# Designing a minibinder for a PaaI family thioesterase

The target is a PaaI family thioesterase from Rhizobium sp. TH135, with this sequence: MADLLPFELQPPILGQITLTASPTDDFHNLVGTVHGGWIMTMLDTAMALAAQTTLAAGEACMSHETSAKFVKPVRSNAGPVTITGRVISRGRSLITLDGQVQDQNGKLLAHGTSTCVVMAV

The starting design is a 63-residue minibinder: SSPSENLRLFAQLLRDVVEAQAKGPEAIRELRRRVDEAKESAGPDEKPVYAQVQRMLDRLLNQ

Here is the predicted structure of the unmutated complex.
Amino acid sequence: MADLLPFELQPPILGQITLTASPTDDFHNLVGTVHGGWIMTMLDTAMALAAQTTLAAGEACMSHETSAKFVKPVRSNAGPVTITGRVISRGRSLITLDGQVQDQNGKLLAHGTSTCVVMAV
Amino acid sequence: SSPSENLRLFAQLLRDVVEAQAKGPEAIRELRRRVDEAKESAGPDEKPVYAQVQRMLDRLLNQ
Repeated sequence: MADLLPFELQPPILGQITLTASPTDDFHNLVGTVHGGWIMTMLDTAMALAAQTTLAAGEACMSHETSAKFVKPVRSNAGPVTITGRVISRGRSLITLDGQVQDQNGKLLAHGTSTCVVMAV
Repeated sequence: SSPSENLRLFAQLLRDVVEAQAKGPEAIRELRRRVDEAKESAGPDEKPVYAQVQRMLDRLLNQ
């Protein structure tokens, strides 16, 4: 539905975003595991939003590089996962980030890193 | 609006929430009022973003 977001955000901390999302039971889960594309999208969103919390008025950031490593399969029926994105460091114009995906028991399912470039707008 | 426009709206509102948290509960209540007004006049693609921020602010005020 157009008014339903794929995730729920927790109140942010400066430089840190936590969201929860449930994998969907759509066609791309034929083997009972979630496609890596969904996981990558969730990680990228959390990391990008974390960077955004550190920006001043008139700044934007553009993702330069994003990567992920999949530690364990994410099952479509396992319930919500928690995705955390956080700023590792911010220099003059470069923000580095990491993120992780955990199951309901806190076990690591995936993690990733990203960089983005700060630009004036 | 497009998905990237909604992400920009989220980003702005999240920065507002961080700022309000630093200022304290009165600032959070004021932000909540502003979010309510903005949601009322928002289009259907933006309303879910405001709704999430409303829930977020309510959690902060009830802790």

The site combines the target's N-terminal stretch, running through Leu5, Phe7, Glu8, Leu9, Pro11 and Pro12, with a helix bearing Thr45, Leu49, Gln52 and Thr53. The binder meets this largely nonpolar surface with helices 1 and 3.

All structures here are models, and every effect on binding is predicted rather than measured. Each round makes a change to the current lead, the best design so far, beginning with the starting design.

## The middle of helix 1

Round 1. The binder's Phe10 rests against target Leu5, Phe7 and Leu9. What does F10M do?

Result: The variant comes out ahead in the prediction and becomes the current lead. Met10 retains only Leu9, and binder Pro48 loses touch with target Leu5. Fewer contacts do not explain a gain, though a flexible chain may fit here more easily than a rigid ring.

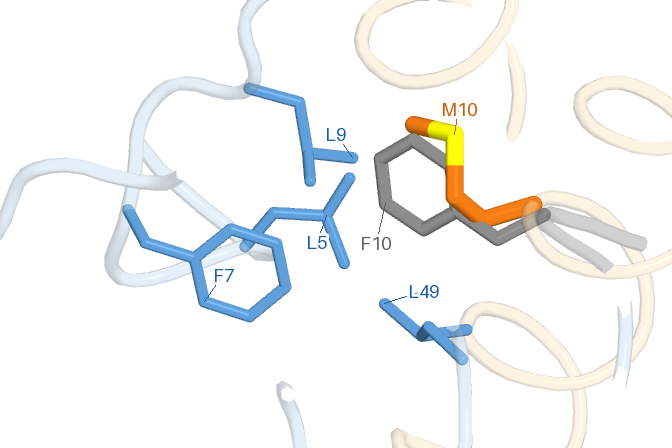
F10M beside target Leu5, Phe7, Leu9 and Leu49, with the old side chain gray, the new one orange and target residues blue. Here and below, any dashes link polar atoms that lie close in one sampled model; the discussion ignores those that don't recur across predictions.

Round 2. Binder Ala11 sits against target Gln52. How does A11G compare?

Result: The prediction puts it about level, so Ala11 stays. Glycine only grazes target Leu49 and Gln52. Binder Met10 reaches Leu49, while binder Arg15 loses its hydrogen bond to Gln52, and these shifts may offset each other.

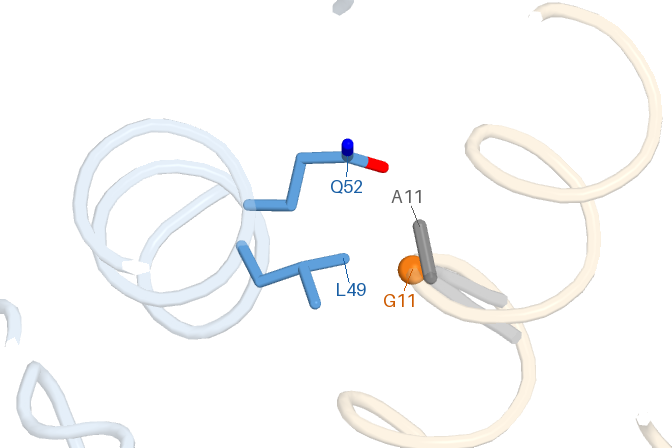
A11G with target Leu49 and Gln52.

## Helix 3 and an outer position on helix 1

Round 3. Binder Arg55, on helix 3, forms a salt bridge with target Glu8. What follows from R55Y?

Result: This design comes out far behind in the prediction and is dropped. Tyrosine hydrogen-bonds to Glu8 and lies against it and target Met1, while binder Met10 picks up target Leu49. The likely cost is the lost positive charge, which a neutral hydroxyl cannot replace.

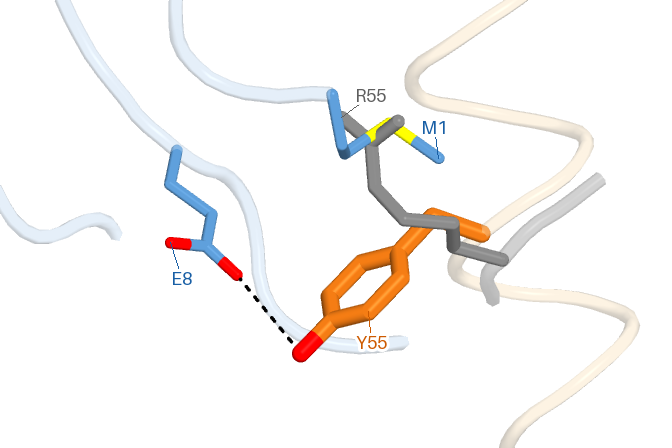
R55Y with target Met1 and Glu8.

Round 4. Binder Gln12, on helix 1, has no lasting contact with the target. Does Q12P matter?

Result: The predicted standing is essentially unchanged, and Gln12 remains. Proline also stays clear of the target, though binder Leu7 settles against target Thr45. Proline usually strains a helix, so this tolerance should not be assumed elsewhere.

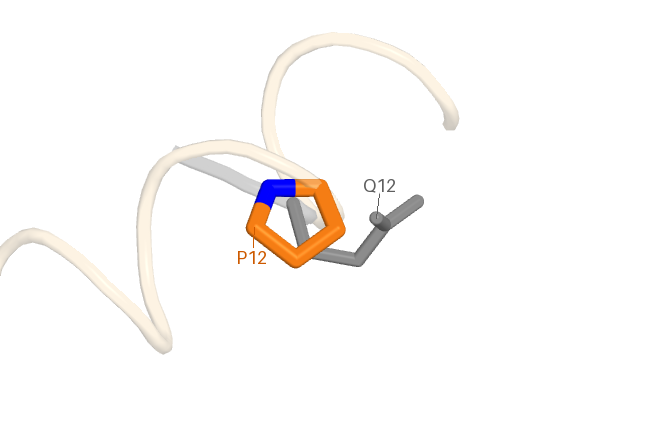
Q12P, with no target residue near enough to draw.

Round 5. Binder Leu60, near the end of helix 3, touches target Pro11. How does L60R fare?

Result: The two designs roughly tie in the prediction, leaving the current lead in place. Arginine keeps the Pro11 contact, probably because the hydrocarbon part of its chain can stand in for leucine.

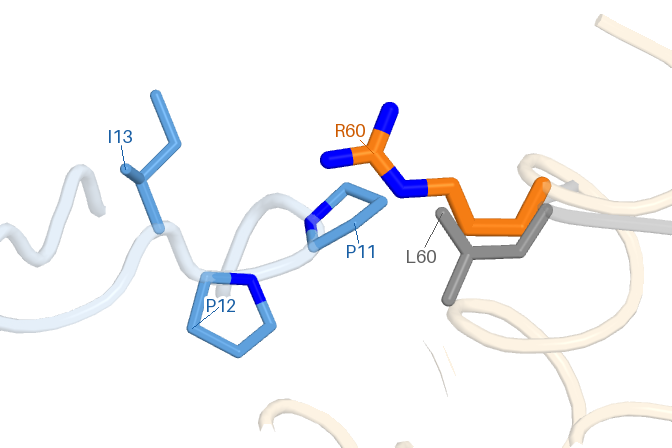
L60R with target Pro11, Pro12 and Ile13.

## Around the target's Pro12

Round 6. Binder Val17, on helix 1, leans on target Pro12. What is the effect of V17P?

Result: In the prediction it comes out well behind, and valine is kept. Pro17 still meets Pro12, but binder Met10 trades target Leu9 for Phe7, and binder Arg15 no longer packs against target Gln52 and Thr53. Lacking a backbone NH, proline may distort the helix here and displace these side chains.

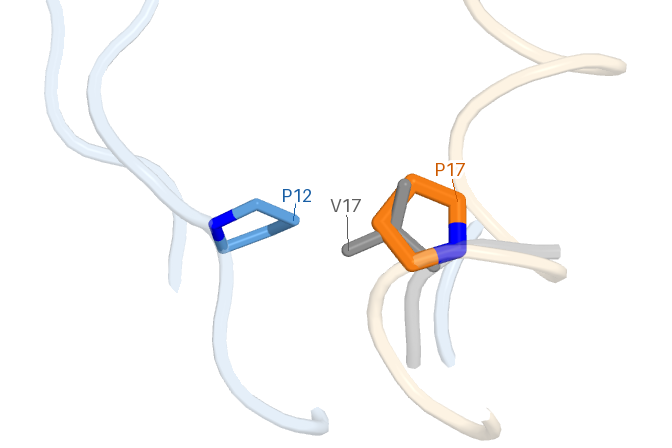
V17P with target Pro12.

Round 7. Further along helix 1, binder Gln21 hydrogen-bonds to the backbone of target Pro12. Where does Q21M land?

Result: It comes out far behind in the prediction and is discarded. Methionine lies against Pro12, and binder Met10 adds target Leu49, but the hydrogen bond is gone. Nonpolar contact seems a poor substitute for pairing with the backbone.

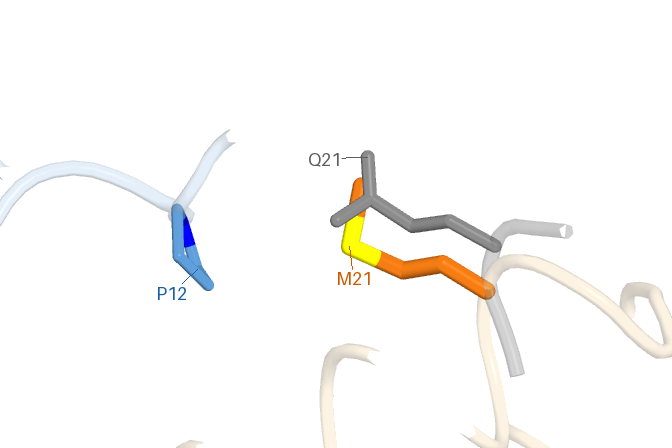
Q21M with target Pro12.

Round 8. Binder Leu14, midway along helix 1, nestles among target Leu9, Pro12 and Leu49. What happens with L14A?

Result: The prediction barely moves, and Leu14 stays. Alanine merely brushes Leu9 and Pro12. Binder Arg59 gains a hydrogen bond to target Gln10, while binder Arg15 loses its bond to target Gln52. Leucine's packing appears less important than its central location suggests.

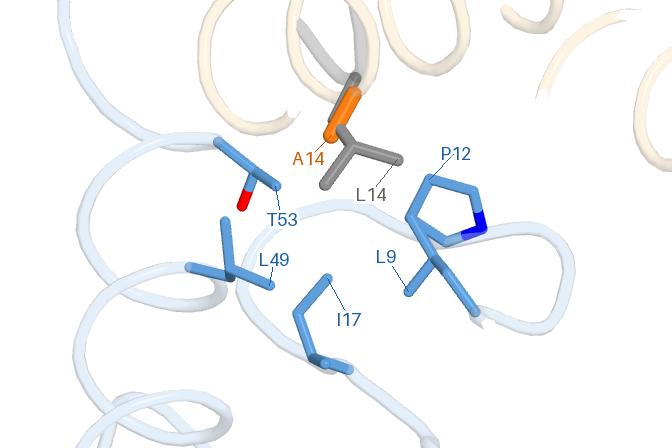
L14A with target Leu9, Pro12, Ile17, Leu49 and Thr53.

## The target's strand and neighboring loop

Round 9. The binder's own Gln52, on helix 3, hydrogen-bonds to the backbone of target Phe7 and Leu9 and lies against Glu8 and Leu9. How does Q52D compare?

Result: Aspartate comes out behind in the prediction and is not kept. It loses both bonds and only skims target Leu5. It is shorter, lacks the amide's hydrogen-bond donor and puts negative charge near Glu8, any of which could contribute.

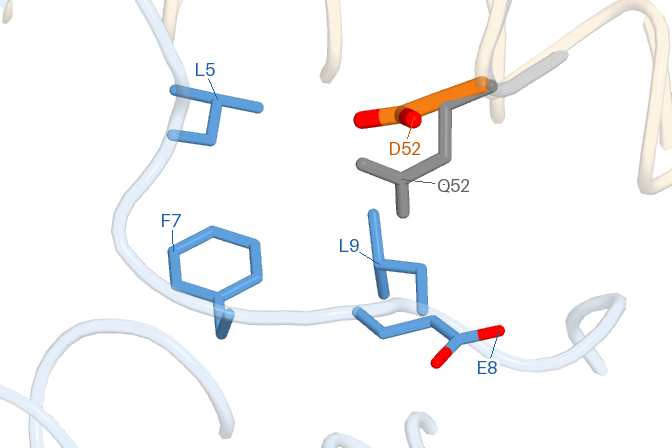
Q52D with target Leu5, Phe7, Glu8 and Leu9.

Round 10. Binder Gln21 still bonds to the backbone of target Pro12. What does Q21F do?

Result: The variant comes out behind by a wide predicted margin, so glutamine stays. Phenylalanine finds no stable contact with the target. Both replacements here remove the hydrogen bond, making its loss the likeliest shared cause.

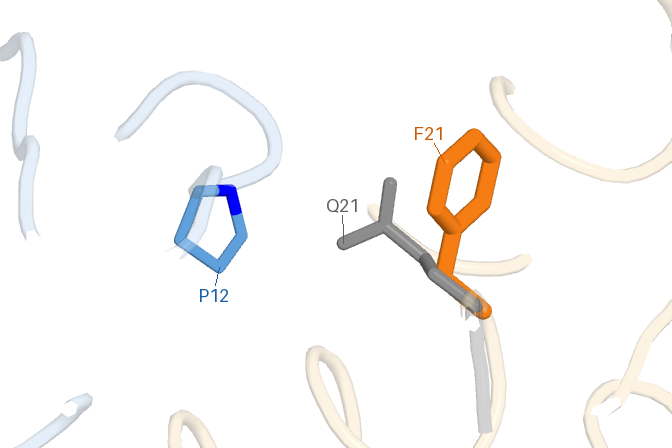
Q21F with target Pro12.

Round 11. Binder Leu14 contacts target Leu9, Pro12 and Leu49. What comes of L14W?

Result: Tryptophan comes out far behind in the prediction and is set aside. It touches target Leu9, Pro12, Gly15, Ile17 and Thr53, and binder Met10 and Ala11 gain contacts too. However, binder Arg15 loses its hold on target Gln52 and Leu55. Since alanine is tolerated, excess bulk probably disturbs the fit.

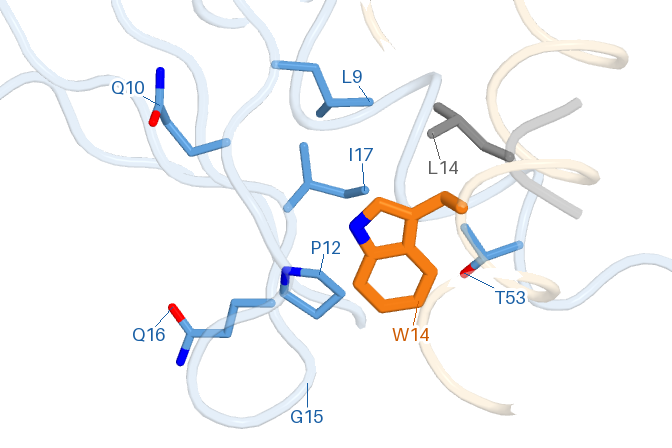
L14W with target Leu9, Gln10, Pro12, Gly15, Gln16, Ile17 and Thr53.

## Facing the target's helix

Round 12. Binder Leu7, early in helix 1, lightly touches target Phe7, Thr45 and Leu49. How does L7T fare?

Result: The prediction has it coming out behind, and leucine remains. Threonine only grazes Leu49, although binder Met10 gains Leu49 and binder Pro48 regains target Leu5. A shorter, more polar residue may cover this patch less well, and threonine is also a poorer helix former.

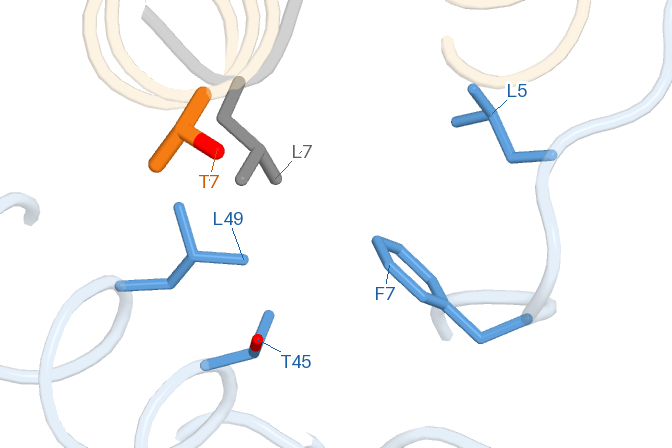
L7T with target Leu5, Phe7, Thr45 and Leu49.

Round 13. Binder Arg15, on helix 1, hydrogen-bonds to target Gln52 and stretches across Gln52, Thr53 and Leu55. What is the effect of R15I?

Result: The change comes out a long way behind in the prediction and is dropped. Isoleucine keeps only the packing against Gln52. Rounds 2 and 8 lose the hydrogen bond with little net effect, so arginine's reach probably matters too.

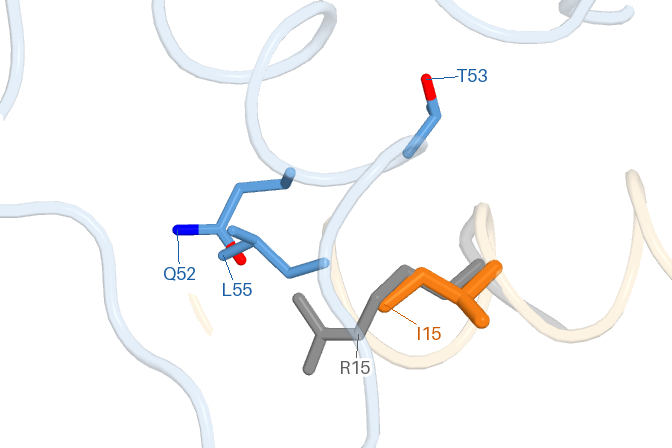
R15I with target Gln52, Thr53 and Leu55.

## Helix 1 and the target's N-terminal stretch

Round 14. Binder Pro3, at the start of helix 1, makes no consistent target contact. What happens with P3F?

Result: Phenylalanine comes out ahead in the prediction, giving a current lead with both F10M and P3F. The ring lies on target Leu5 and Pro6, and binder Asn6 and Met10 now meet Leu5 as well. The gain plausibly comes from covering more of this nonpolar loop.

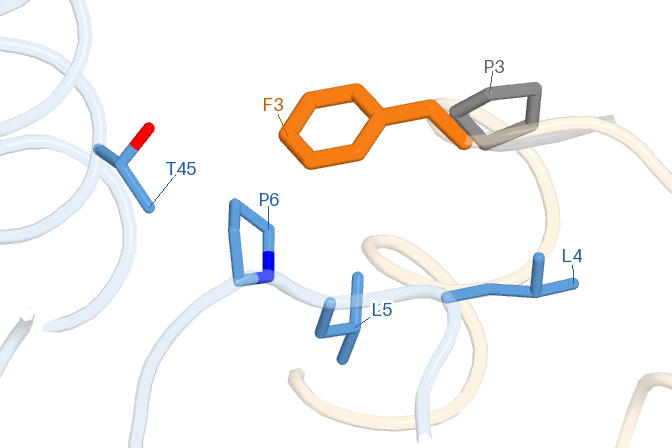
P3F with target Leu4, Leu5, Pro6 and Thr45.

Round 15. Binder Leu14 again sits among target Leu9, Pro12 and Leu49. Where does L14V land?

Result: It runs about even with the current lead in the prediction and is not adopted. Valine retains only Pro12, and binder Arg15 slips off target Thr53. Together with alanine and tryptophan, this suggests a position that tolerates shrinking much better than enlarging.

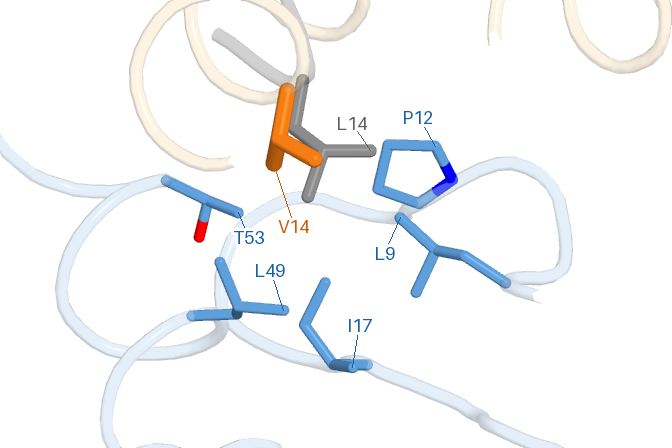
L14V with target Leu9, Pro12, Ile17, Leu49 and Thr53.

Round 16. Binder Met10 now rests on target Leu5 and Leu9. How does M10W compare?

Result: This variant comes out behind in the prediction, so methionine stays. Tryptophan contacts target Phe7, Leu9 and Leu49. Binder Pro48 and Gln52 gain target Leu5, and binder Arg59 bonds to target Gln10, but binder Phe3 and Asn6 lose Leu5 and binder Leu7 loses Leu49. As phenylalanine also trails methionine, a bulky ring may be awkward here.

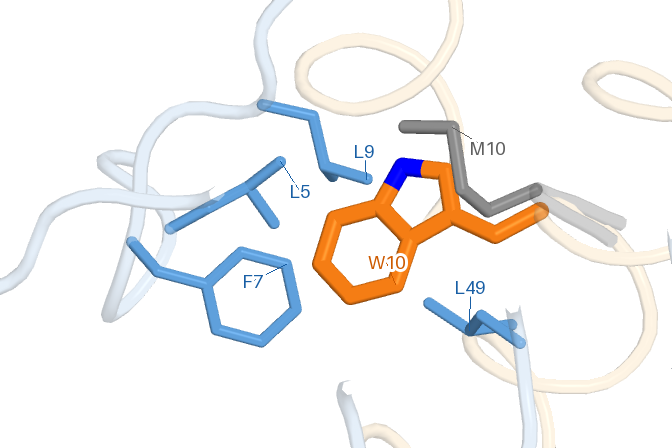
M10W with target Leu5, Phe7, Leu9 and Leu49.

## What this target wants

The best design is P3F+F10M, which comes out far ahead of the start in the prediction and has a confidently modeled interface.

Its sequence is: SSFSENLRLMAQLLRDVVEAQAKGPEAIRELRRRVDEAKESAGPDEKPVYAQVQRMLDRLLNQ

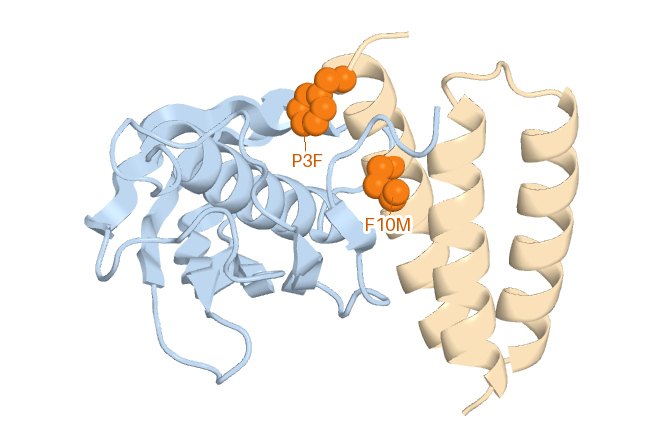
The final complex, with the target pale blue, the binder pale orange and the side chains that differ from the start as orange spheres.

The predictions favor a nonpolar contact surface supported by specific polar partners. On the binder, that means phenylalanine over proline at position 3 to cover target Leu5 and Pro6, leucine over threonine at 7 near target Thr45 and Leu49, and flexible methionine at 10 against target Leu5 and Leu9. Binder Val17 and the untested Val18 and Met56 add packing around the target's Pro11 and Pro12.

The favored polar partners are binder Arg15 across target Gln52, Thr53 and Leu55, binder Gln21 at the backbone of target Pro12, binder Gln52 at the backbone of target Phe7 and Leu9, and binder Arg55 opposite target Glu8.

Binder positions 11, 12 and 60 tolerate the single replacement tried at each, and position 14 accepts small to medium aliphatic side chains. The predictions disfavor aromatic rings at 10, tryptophan at 14, proline at 17, aspartate at 52, and trading the polar groups at 15, 21 or 55 for hydrophobic or aromatic ones, even where that adds contacts.